The target is a bacterial HIT domain-containing protein.

Target sequence: MDESQRLAGFRAKFRVDELLVAKTPAWSWSVRPAQATLGCGVLSLNRHAAQFSEVTAAEMADLSGLLGKLERAVQSAFGYDRINYLMLMMVDHQVHFHVIPRYAASRQFAGLEWVDPGWPAFPALTEQQHDRRTDVLALIHQELQAACTD

Starting nanobody sequence: QVQLVESGGGSVQAGGSLRLSCAASGSTYSRRRMGWFRQAPGKEREGVAALDSQYGYIYYADSVKGRFTVSLDNAKNTVYLQMNSLKPEDTALYYCAARVVFITREQRLGPARYWGQGTQVTVSA

Folding the sequences together gives this model.
């Protein structure tokens, strides 16, 4: 399987284009399909790379600008207490971070209560809150897109 | 962008009433989850009342429950705060806000995306 096929498979699995919030030449920030906490996202490199050490200095500088935008938007939308960035790549061998907003107290959003079950310990990354509400990803996506326009 | 314009502030004696209004512009989505905050001199800004009209969720701070009522007139794009039985401790600069975050377990409001300039409410003994 070539690098183009691996990148395409990753982007399809995480629905990167469908759930895109913001993009730079090197990185995409998209809503994470499984919402372990409210506002979970994925930051992924736009070209194929299987190891973090393959990311160039220019690509890391490009990420810096996107992080500022991401943090302001998620803060405006959901008011997180801390934000975690995890690069694990145990299954999906494409450079990406799981972006996990952390909450000391629950939030009400979209008529639902959102908790951080791991607070203040490690994030409970395998959780999927409210996965039976089929509209919730679109509502989170819309909220974050709107937060980026200020 | 959303613009929020407060009105209705002023001076009243304790026991009196005031009704604050906040005219909102911008998209319906941007004007969701509207409410009121206040800041007294030397104190942190605190959430007073807010509503998520789409889901019927309403918040009131314990200090104002039973005395204040928040409401929305969709036709006029205006949120109101009816303040009855006013006390000197209600004296503050009152801000209208939109896209308010609700923090349910602590029974408080978090940040908001859009803010008005504020209207002063002064309650004399």
């Amino acid at each position: 399987m070539d690098e183009s096929q691996r990148l395409a498979g990753f982007r399809a699995k995480f629905r990167v284009d469908e759930l895109l919030v913001a993009k730079t030449p090197a990185w995409s920030w998209s809503v994470r399909p499984a919402q372990a906490t409210l506002g979970c996202g994925v930051l992924s490199l736009n070209r194929h790379a299987a190891q973090f050490s393959e990311v160039t200095a220019a690509e890391m500088a490009d990420l810096s600008g996107l992080l500022g935008k991401l943090e302001r938007a998620v803060q405006s939308a959901f008011g997180y207490d801390r934000i975690n960035y995890l690069m694990l790549m145990m299954v999906d061998h494409q450079v990406h971070f799981h972006v996990i907003p952390r909450y000391a107290a629950s939030r009400q959003f979209a008529g639902l209560e959102w908790v951080d079950p791991g607070w203040p310990a490690f994030p409970a990354l395998t959780e999927q809150q409210h996965d039976r509400r089929t509209d919730v990803l679109a509502l989170i996506h819309q909220e974050l897109q709107a937060a980026c326009t200020d | 962008q959303v613009q929020l314009v407060e009105s209705g502030g002023g001076s009243v004696q304790a026991g009196g009433s005031l009704r604050l209004s906040c005219a909102a512009s911008g998209s319906t989505y941007s004007r969701r989850r509207m409410g009121w905050f206040r800041q007294a001199p030397g104190k942190e800004r605190e959430g007073v009342a807010a509503l998520d009209s789409q889901y019927g969720y309403i918040y009131y701070a314990d200090s104002v429950k039973g005395r204040f009522t928040v409401s929305l007139d969709n036709a006029k794009n205006t949120v109101y705060l009816q303040m009855n039985s006013l006390k000197p401790e209600d004296t503050a600069l009152y801000y209208c806000a939109a896209r308010v975050v609700f923090i349910t377990r602590e029974q408080r409001l978090g940040p908001a995306r859009y803010w008005g300039q504020g209207t002063q409410v002064t309650v004399s003994a």

All structures and binding effects described here are computed, not measured, and only experiments could confirm them.

Round 1 tries p.Ile103Arg in the binder's CDR3 loop. The starting design, our template until a variant outperforms it, cannot be placed reliably on the target, so Ile103 has no assignable partners. Adding this change should make binding weaker. The variant cannot be placed either, though a charge may be unwelcome at this hydrophobic position.

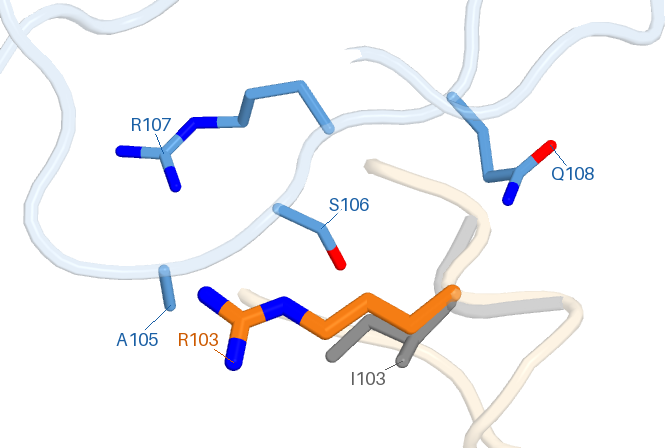
The p.Ile103Arg change, with the old side chain (gray) overlaid on the new (orange), near target residues Ala105 to Gln108 (blue). Dashes in these pictures mark polar contacts in a single prediction; the text follows the consensus of the predictions, so the two can differ.

Round 2 makes p.Ile103Lys/p.Thr104His, at CDR3 neighbours with unknown contacts. What the pair does, in the prediction, is reduce binding. No dependable pose emerges, and although position 103 again receives a positive charge, the histidine could share the blame.

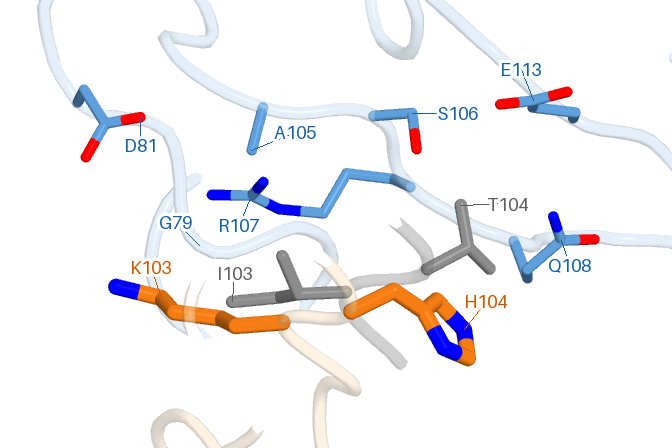
The p.Ile103Lys/p.Thr104His changes near target Ser106, Arg107 and Gln108.

Round 3 tests p.Phe102Ile, replacing a CDR3 ring whose partners are undefined. The variant is predicted to bind less strongly than the template. Its placement stays uncertain, but a branched side chain may be a poor substitute for the flat ring.

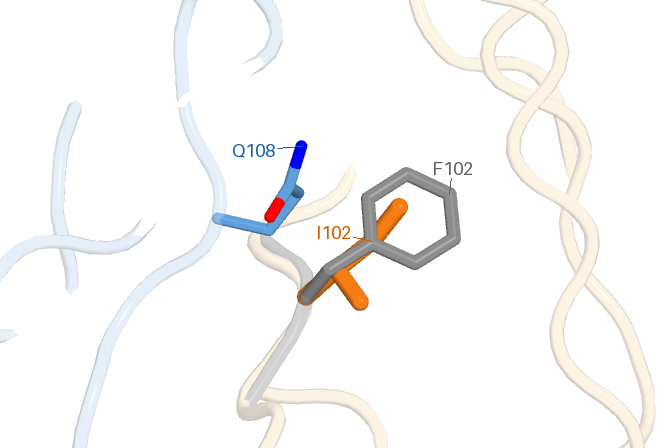
The p.Phe102Ile change beside target Gln108.

Round 4 brings p.Arg32Gln/p.Asp52Thr, neutralizing one residue in CDR1 and one in CDR2, neither with established contacts. If these are introduced, the computed verdict is impairment. There is no trustworthy structure to explain why.

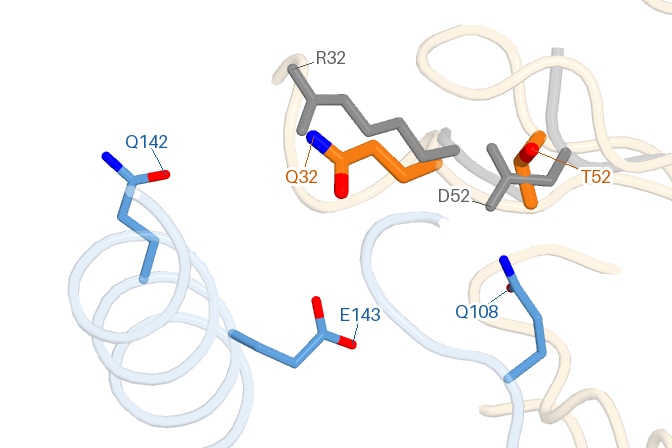
The p.Arg32Gln/p.Asp52Thr changes with target Gln108, Gln142 and Glu143.

Round 5 uses p.Arg105Tyr to exchange a CDR3 charge of unknown role for a ring. Adding it should weaken binding. The pose remains unresolved, and so does the reason.

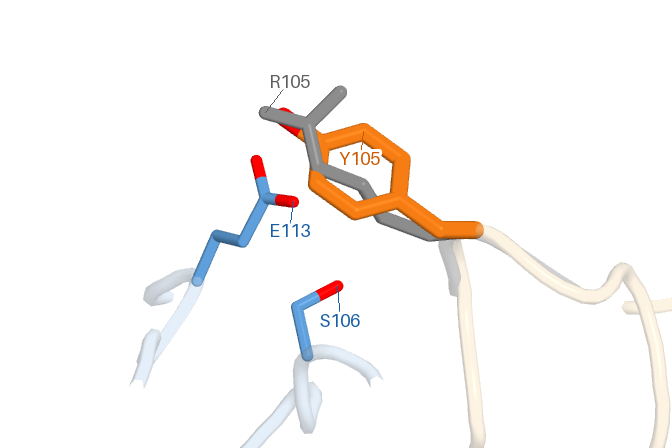
The p.Arg105Tyr change near target Ser106 and Glu113.

Round 6 combines p.Asp52Thr/p.Pro111Asn/p.Arg113Asn, putting neutral polar residues at unmapped CDR2 and CDR3 positions. The expected effect is to reduce binding. Without a settled pose, no single change can be held responsible.

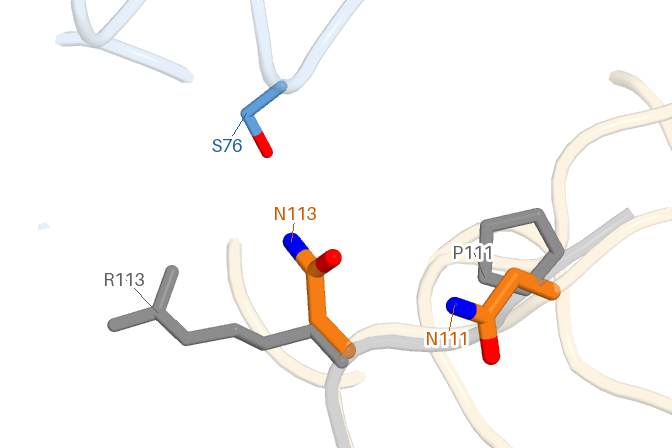
Overlay of old and new binders at p.Pro111Asn/p.Arg113Asn, with target Ser76.

Round 7 applies p.Arg33Tyr/p.Val101Ala/p.Glu106Phe to CDR1 and CDR3 residues whose contacts are likewise unknown. It seems from the modelling that this variant binds less strongly than the template. It finds no clear position, and either the lost charges or the smaller residue 101 could matter.

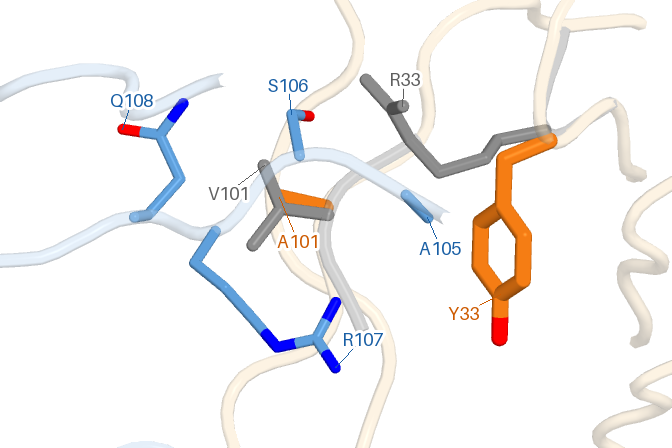
Overlay of old and new binders at p.Arg33Tyr/p.Val101Ala, with target Ala105 to Gln108.

Round 8 alters all three binding loops with p.Tyr29Arg/p.Tyr55Glu/p.Arg113Ser, still without known partners for the old residues. With these in place, the predicted verdict is impairment. Losing two aromatic surfaces may hurt, but the pose is too doubtful to tell.

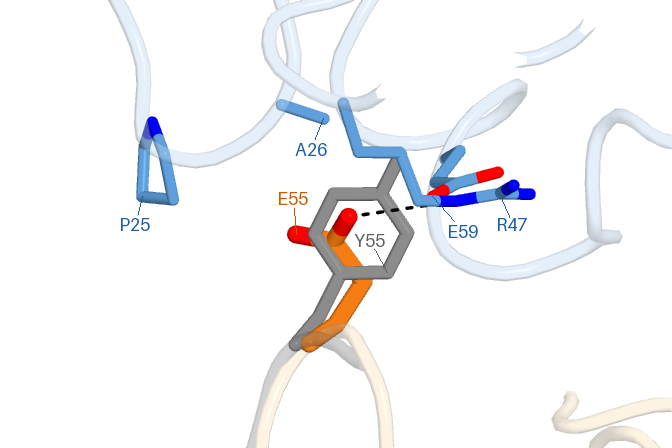
Overlay of old and new binders at p.Tyr55Glu, with target Pro25, Ala26, Arg47 and Glu59.

Round 9 tries p.Tyr29Glu/p.Glu106Asp, adding an acid to CDR1 and shortening one in CDR3, at positions with no defined contacts. Adding the pair should leave binding about the same. Binder Glu29 now grazes target Gln142, and binder Asp106 rests against target Ala105. These contacts bring no evident advantage, so the template stays.

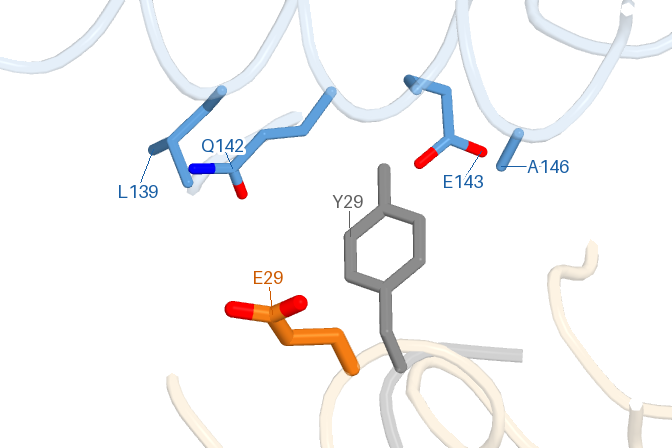
The p.Tyr29Glu change near target Gln142, Glu143 and Ala146.

Round 10 puts rings at two unplaced CDR3 positions through p.Val101Phe/p.Arg113Tyr. What this does, by computation, is reduce binding. The variant has no reliable contacts to offer an explanation.

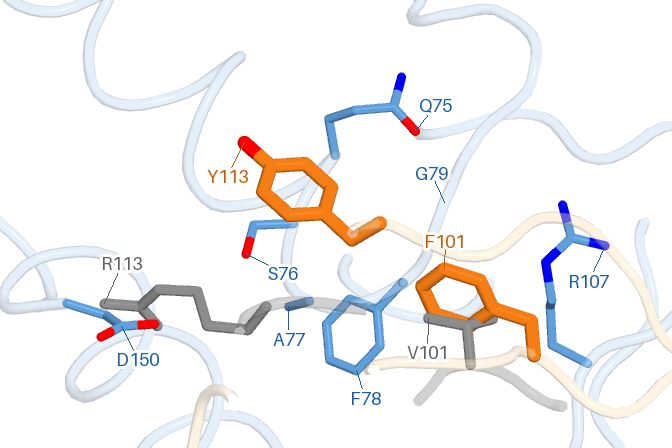
The p.Val101Phe/p.Arg113Tyr changes with target Ala77, Phe78 and Asp150.

Round 11 makes p.Val101Ile, lengthening by one carbon a CDR3 side chain whose partners are unknown. The modelled variant seems to bind more strongly than the template, and takes its place. Binder Ile101 nestles against Ala77 and Phe78 on a target helix. A little extra hydrophobic reach probably helps seat the loop on this nonpolar patch.

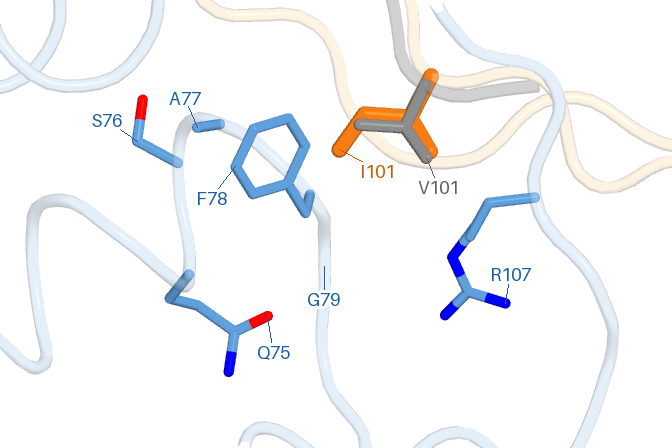
The p.Val101Ile change beside target Ala77 and Phe78.

Round 12 tests p.Phe102Trp. In the template, Phe102 lies against Gln108 of a target strand, and their backbones share a hydrogen bond. If tryptophan is introduced, the predicted verdict is severe impairment. The defined pose disappears, perhaps because the larger ring disturbs the backbone pairing. Since isoleucine also fared worse, this position seems to need a particular shape as well as hydrophobicity.

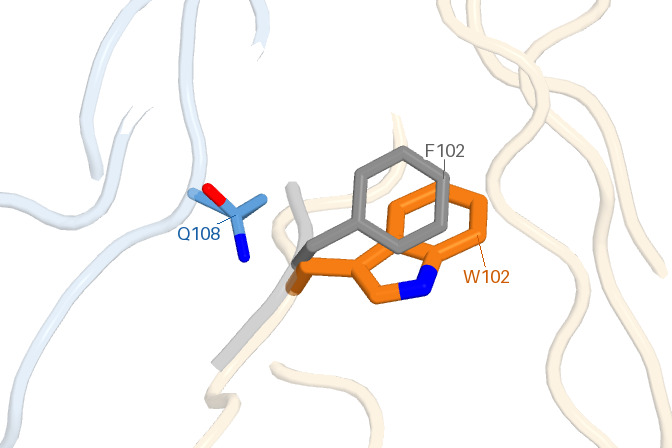
The p.Phe102Trp change beside target Gln108.

Round 13 trims two side chains with p.Tyr55Phe/p.Thr104Ser. Binder Tyr55, in CDR2, covers target Ala110 and Gly111. Binder Thr104 touches target Gln108 and hydrogen-bonds to target Ser106 through both backbone and side chain. Adding these changes should make binding tighter, and both are kept. Phe55 covers the same residues, while Ser104 retains its contacts except the backbone bond. The contacts do not explain the gain, although shedding a hydroxyl may make the ring easier to bury.

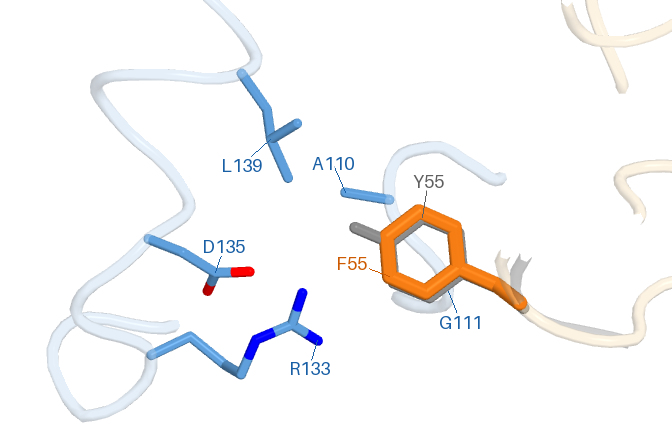
The p.Tyr55Phe change near target Ala110, Gly111 and Leu139.

Round 14 tries p.Arg105Gly. Binder Arg105 leans on target Ser106, bonds to it through its own backbone, and forms a salt bridge with target Glu113. What the change does is greatly boost predicted binding, so it joins the template. The salt bridge goes, but Gly105 keeps the hydrogen bond, and both it and binder Ser104 now pair backbone to backbone with target Ser106. The Ser104 side chain also reaches that backbone, and binder Phe55 meets target Leu139. Glycine can adopt backbone angles that other residues resist, which plausibly lets the loop fit more closely. Tyrosine, tried earlier, offers no such freedom.

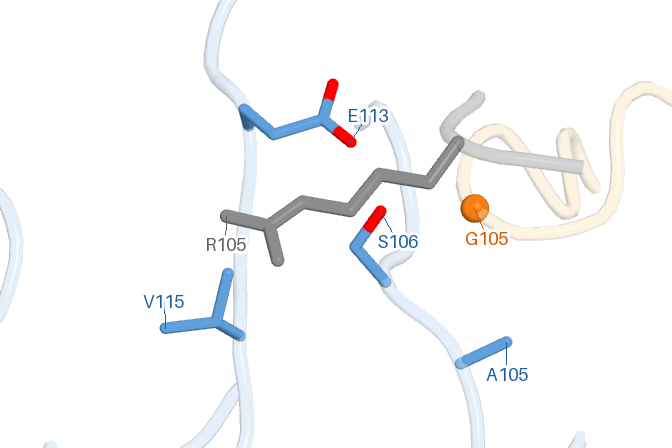
The p.Arg105Gly change near target Ala105, Ser106 and Glu113.

Round 15 combines p.Phe102Tyr/p.Ser104Asn/p.Tyr114Leu in CDR3. Binder Phe102 pairs with target Gln108, binder Ser104 hydrogen-bonds to target Ser106, Gln108 and Glu113, and binder Tyr114 bonds to target Asp150. This variant is expected to bind less strongly than the template. Tyr102 preserves the old contacts. Asn104 gains contact with target Arg107 but loses Glu113, and Leu114 has no lasting partner, although binder Arg99 picks up a salt bridge to target Asp150. The lost hydrogen bonds to acidic residues may outweigh the gains, but the three effects cannot be separated.

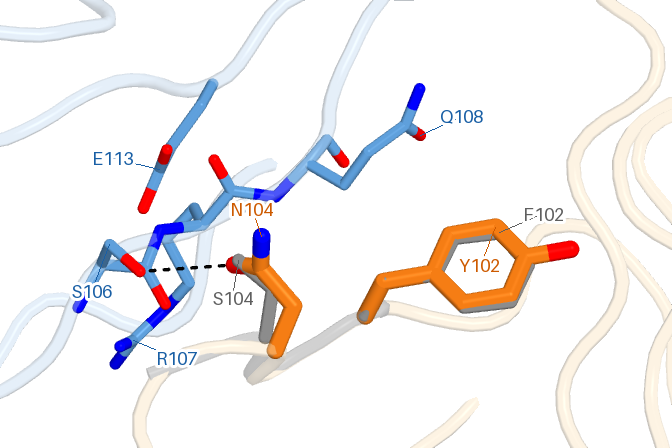
The p.Phe102Tyr/p.Ser104Asn changes with target Ser106, Arg107, Gln108 and Glu113.

Round 16 brings p.Tyr29Leu/p.Gln54Glu/p.Pro111Gly. Binder Tyr29 lies along a target helix at Gln142, Glu143 and Ala146, hydrogen-bonding to Glu143, whereas binder Gln54 and Pro111 make no consistent contact. If all three are introduced, the computed verdict is improvement, and they are carried forward. Leu29 still touches target Gln142 and Ala146 but gives up Glu143. Glu54 and Gly111 remain without steady partners, while binder Arg113 gains a bond to the backbone of target Asp150. Leucine may suit the helix better, or glycine may let CDR3 adjust, but no change earns the credit alone.

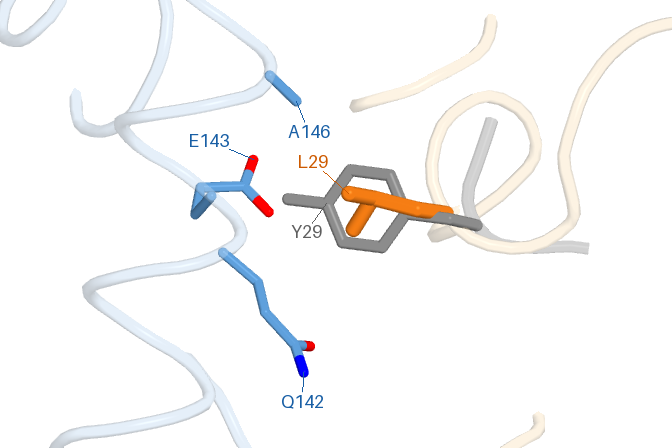
The p.Tyr29Leu change beside target Gln142, Glu143 and Ala146.

Round 17 makes p.Phe55Leu, removing the ring that sits over target Ala110 and Gly111. Adding it should make binding much weaker. Leu55 touches the same pair, yet in CDR1, binder Leu29 loses target Ala146 and binder Arg32 loses its hydrogen bond to target Gln142. A broad, flat ring on these small residues may hold the nanobody at the angle CDR1 needs.

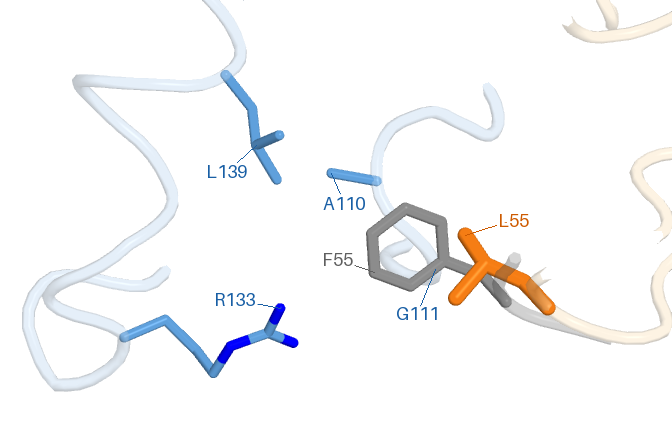
The p.Phe55Leu change near target Ala110, Gly111 and Leu139.

Round 18 tests p.Ile101Arg, where the binder's isoleucine meets target Ala77 and Phe78. Its predicted effect is to reduce binding. Arg101 keeps both contacts and adds a hydrogen bond to the backbone of target Ser76, but binder Arg33 parts from target Phe109. The new bond probably cannot repay that loss and the cost of bringing a charge onto a nonpolar patch.

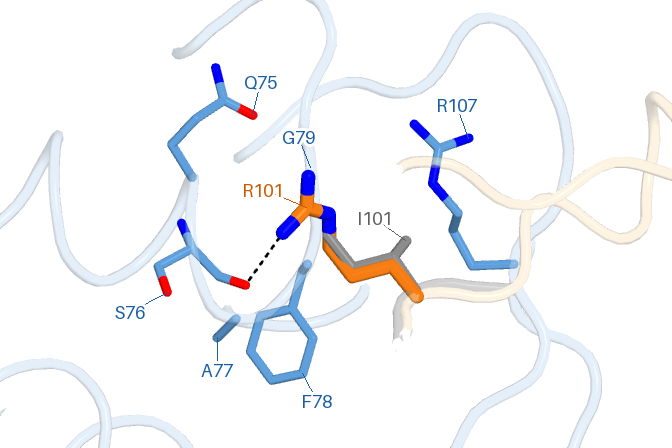
The p.Ile101Arg change beside target Ser76, Ala77 and Phe78.

The best design overall is the template from round 16, carrying p.Tyr29Leu/p.Gln54Glu/p.Tyr55Phe/p.Val101Ile/p.Thr104Ser/p.Arg105Gly/p.Pro111Gly. It is predicted to bind far better than the start, with a confidently modelled interface.

Final sequence: QVQLVESGGGSVQAGGSLRLSCAASGSTLSRRRMGWFRQAPGKEREGVAALDSEFGYIYYADSVKGRFTVSLDNAKNTVYLQMNSLKPEDTALYYCAARVIFISGEQRLGGARYWGQGTQVTVSA

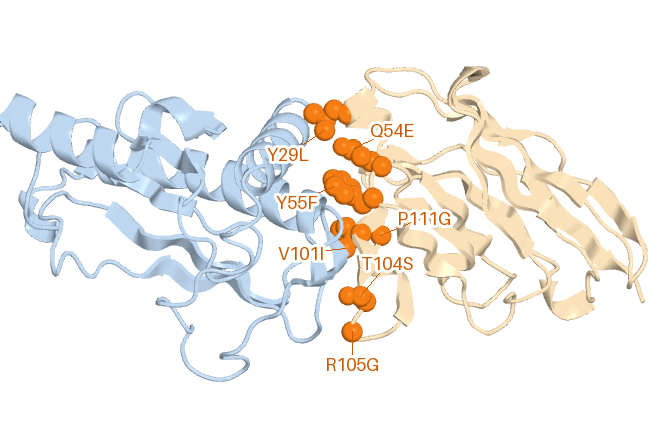
The whole final complex, with the target pale blue, the binder pale orange and side chains that differ from the start as orange spheres.

For this target, the predictions favor a CDR3 that runs along target residues Ala105 to Gln108 and pairs with their backbone. On the binder, that means a branched hydrophobic isoleucine at 101 for target Ala77 and Phe78, phenylalanine at 102 against target Gln108, and isoleucine at 103 against target Arg107. A small hydrogen-bonding serine at 104 and a flexible glycine at 105 complete the fit around target Ser106.

Around this core, the predictions favor an aromatic ring at binder position 55 over target Ala110 and Gly111. Binder Leu29 supplies nonpolar contact with the nearby helix, while binder Arg32 hydrogen-bonds to target Gln142 and binder Arg33 and Arg99 balance the charge of target Glu143. Binder Arg113 and Tyr114 offer hydrogen bonds to target Asp150. None of these helix or Asp150 partners was changed alone, so their individual value is less certain.

The changes to avoid in the binder are positive charge at 101 or 103, a bulkier ring or a branched residue at 102, a large side chain at 105, and loss of the ring at 55. In these models, a close fit of backbone and shape appears to count for more than an extra salt bridge or side-chain hydrogen bond.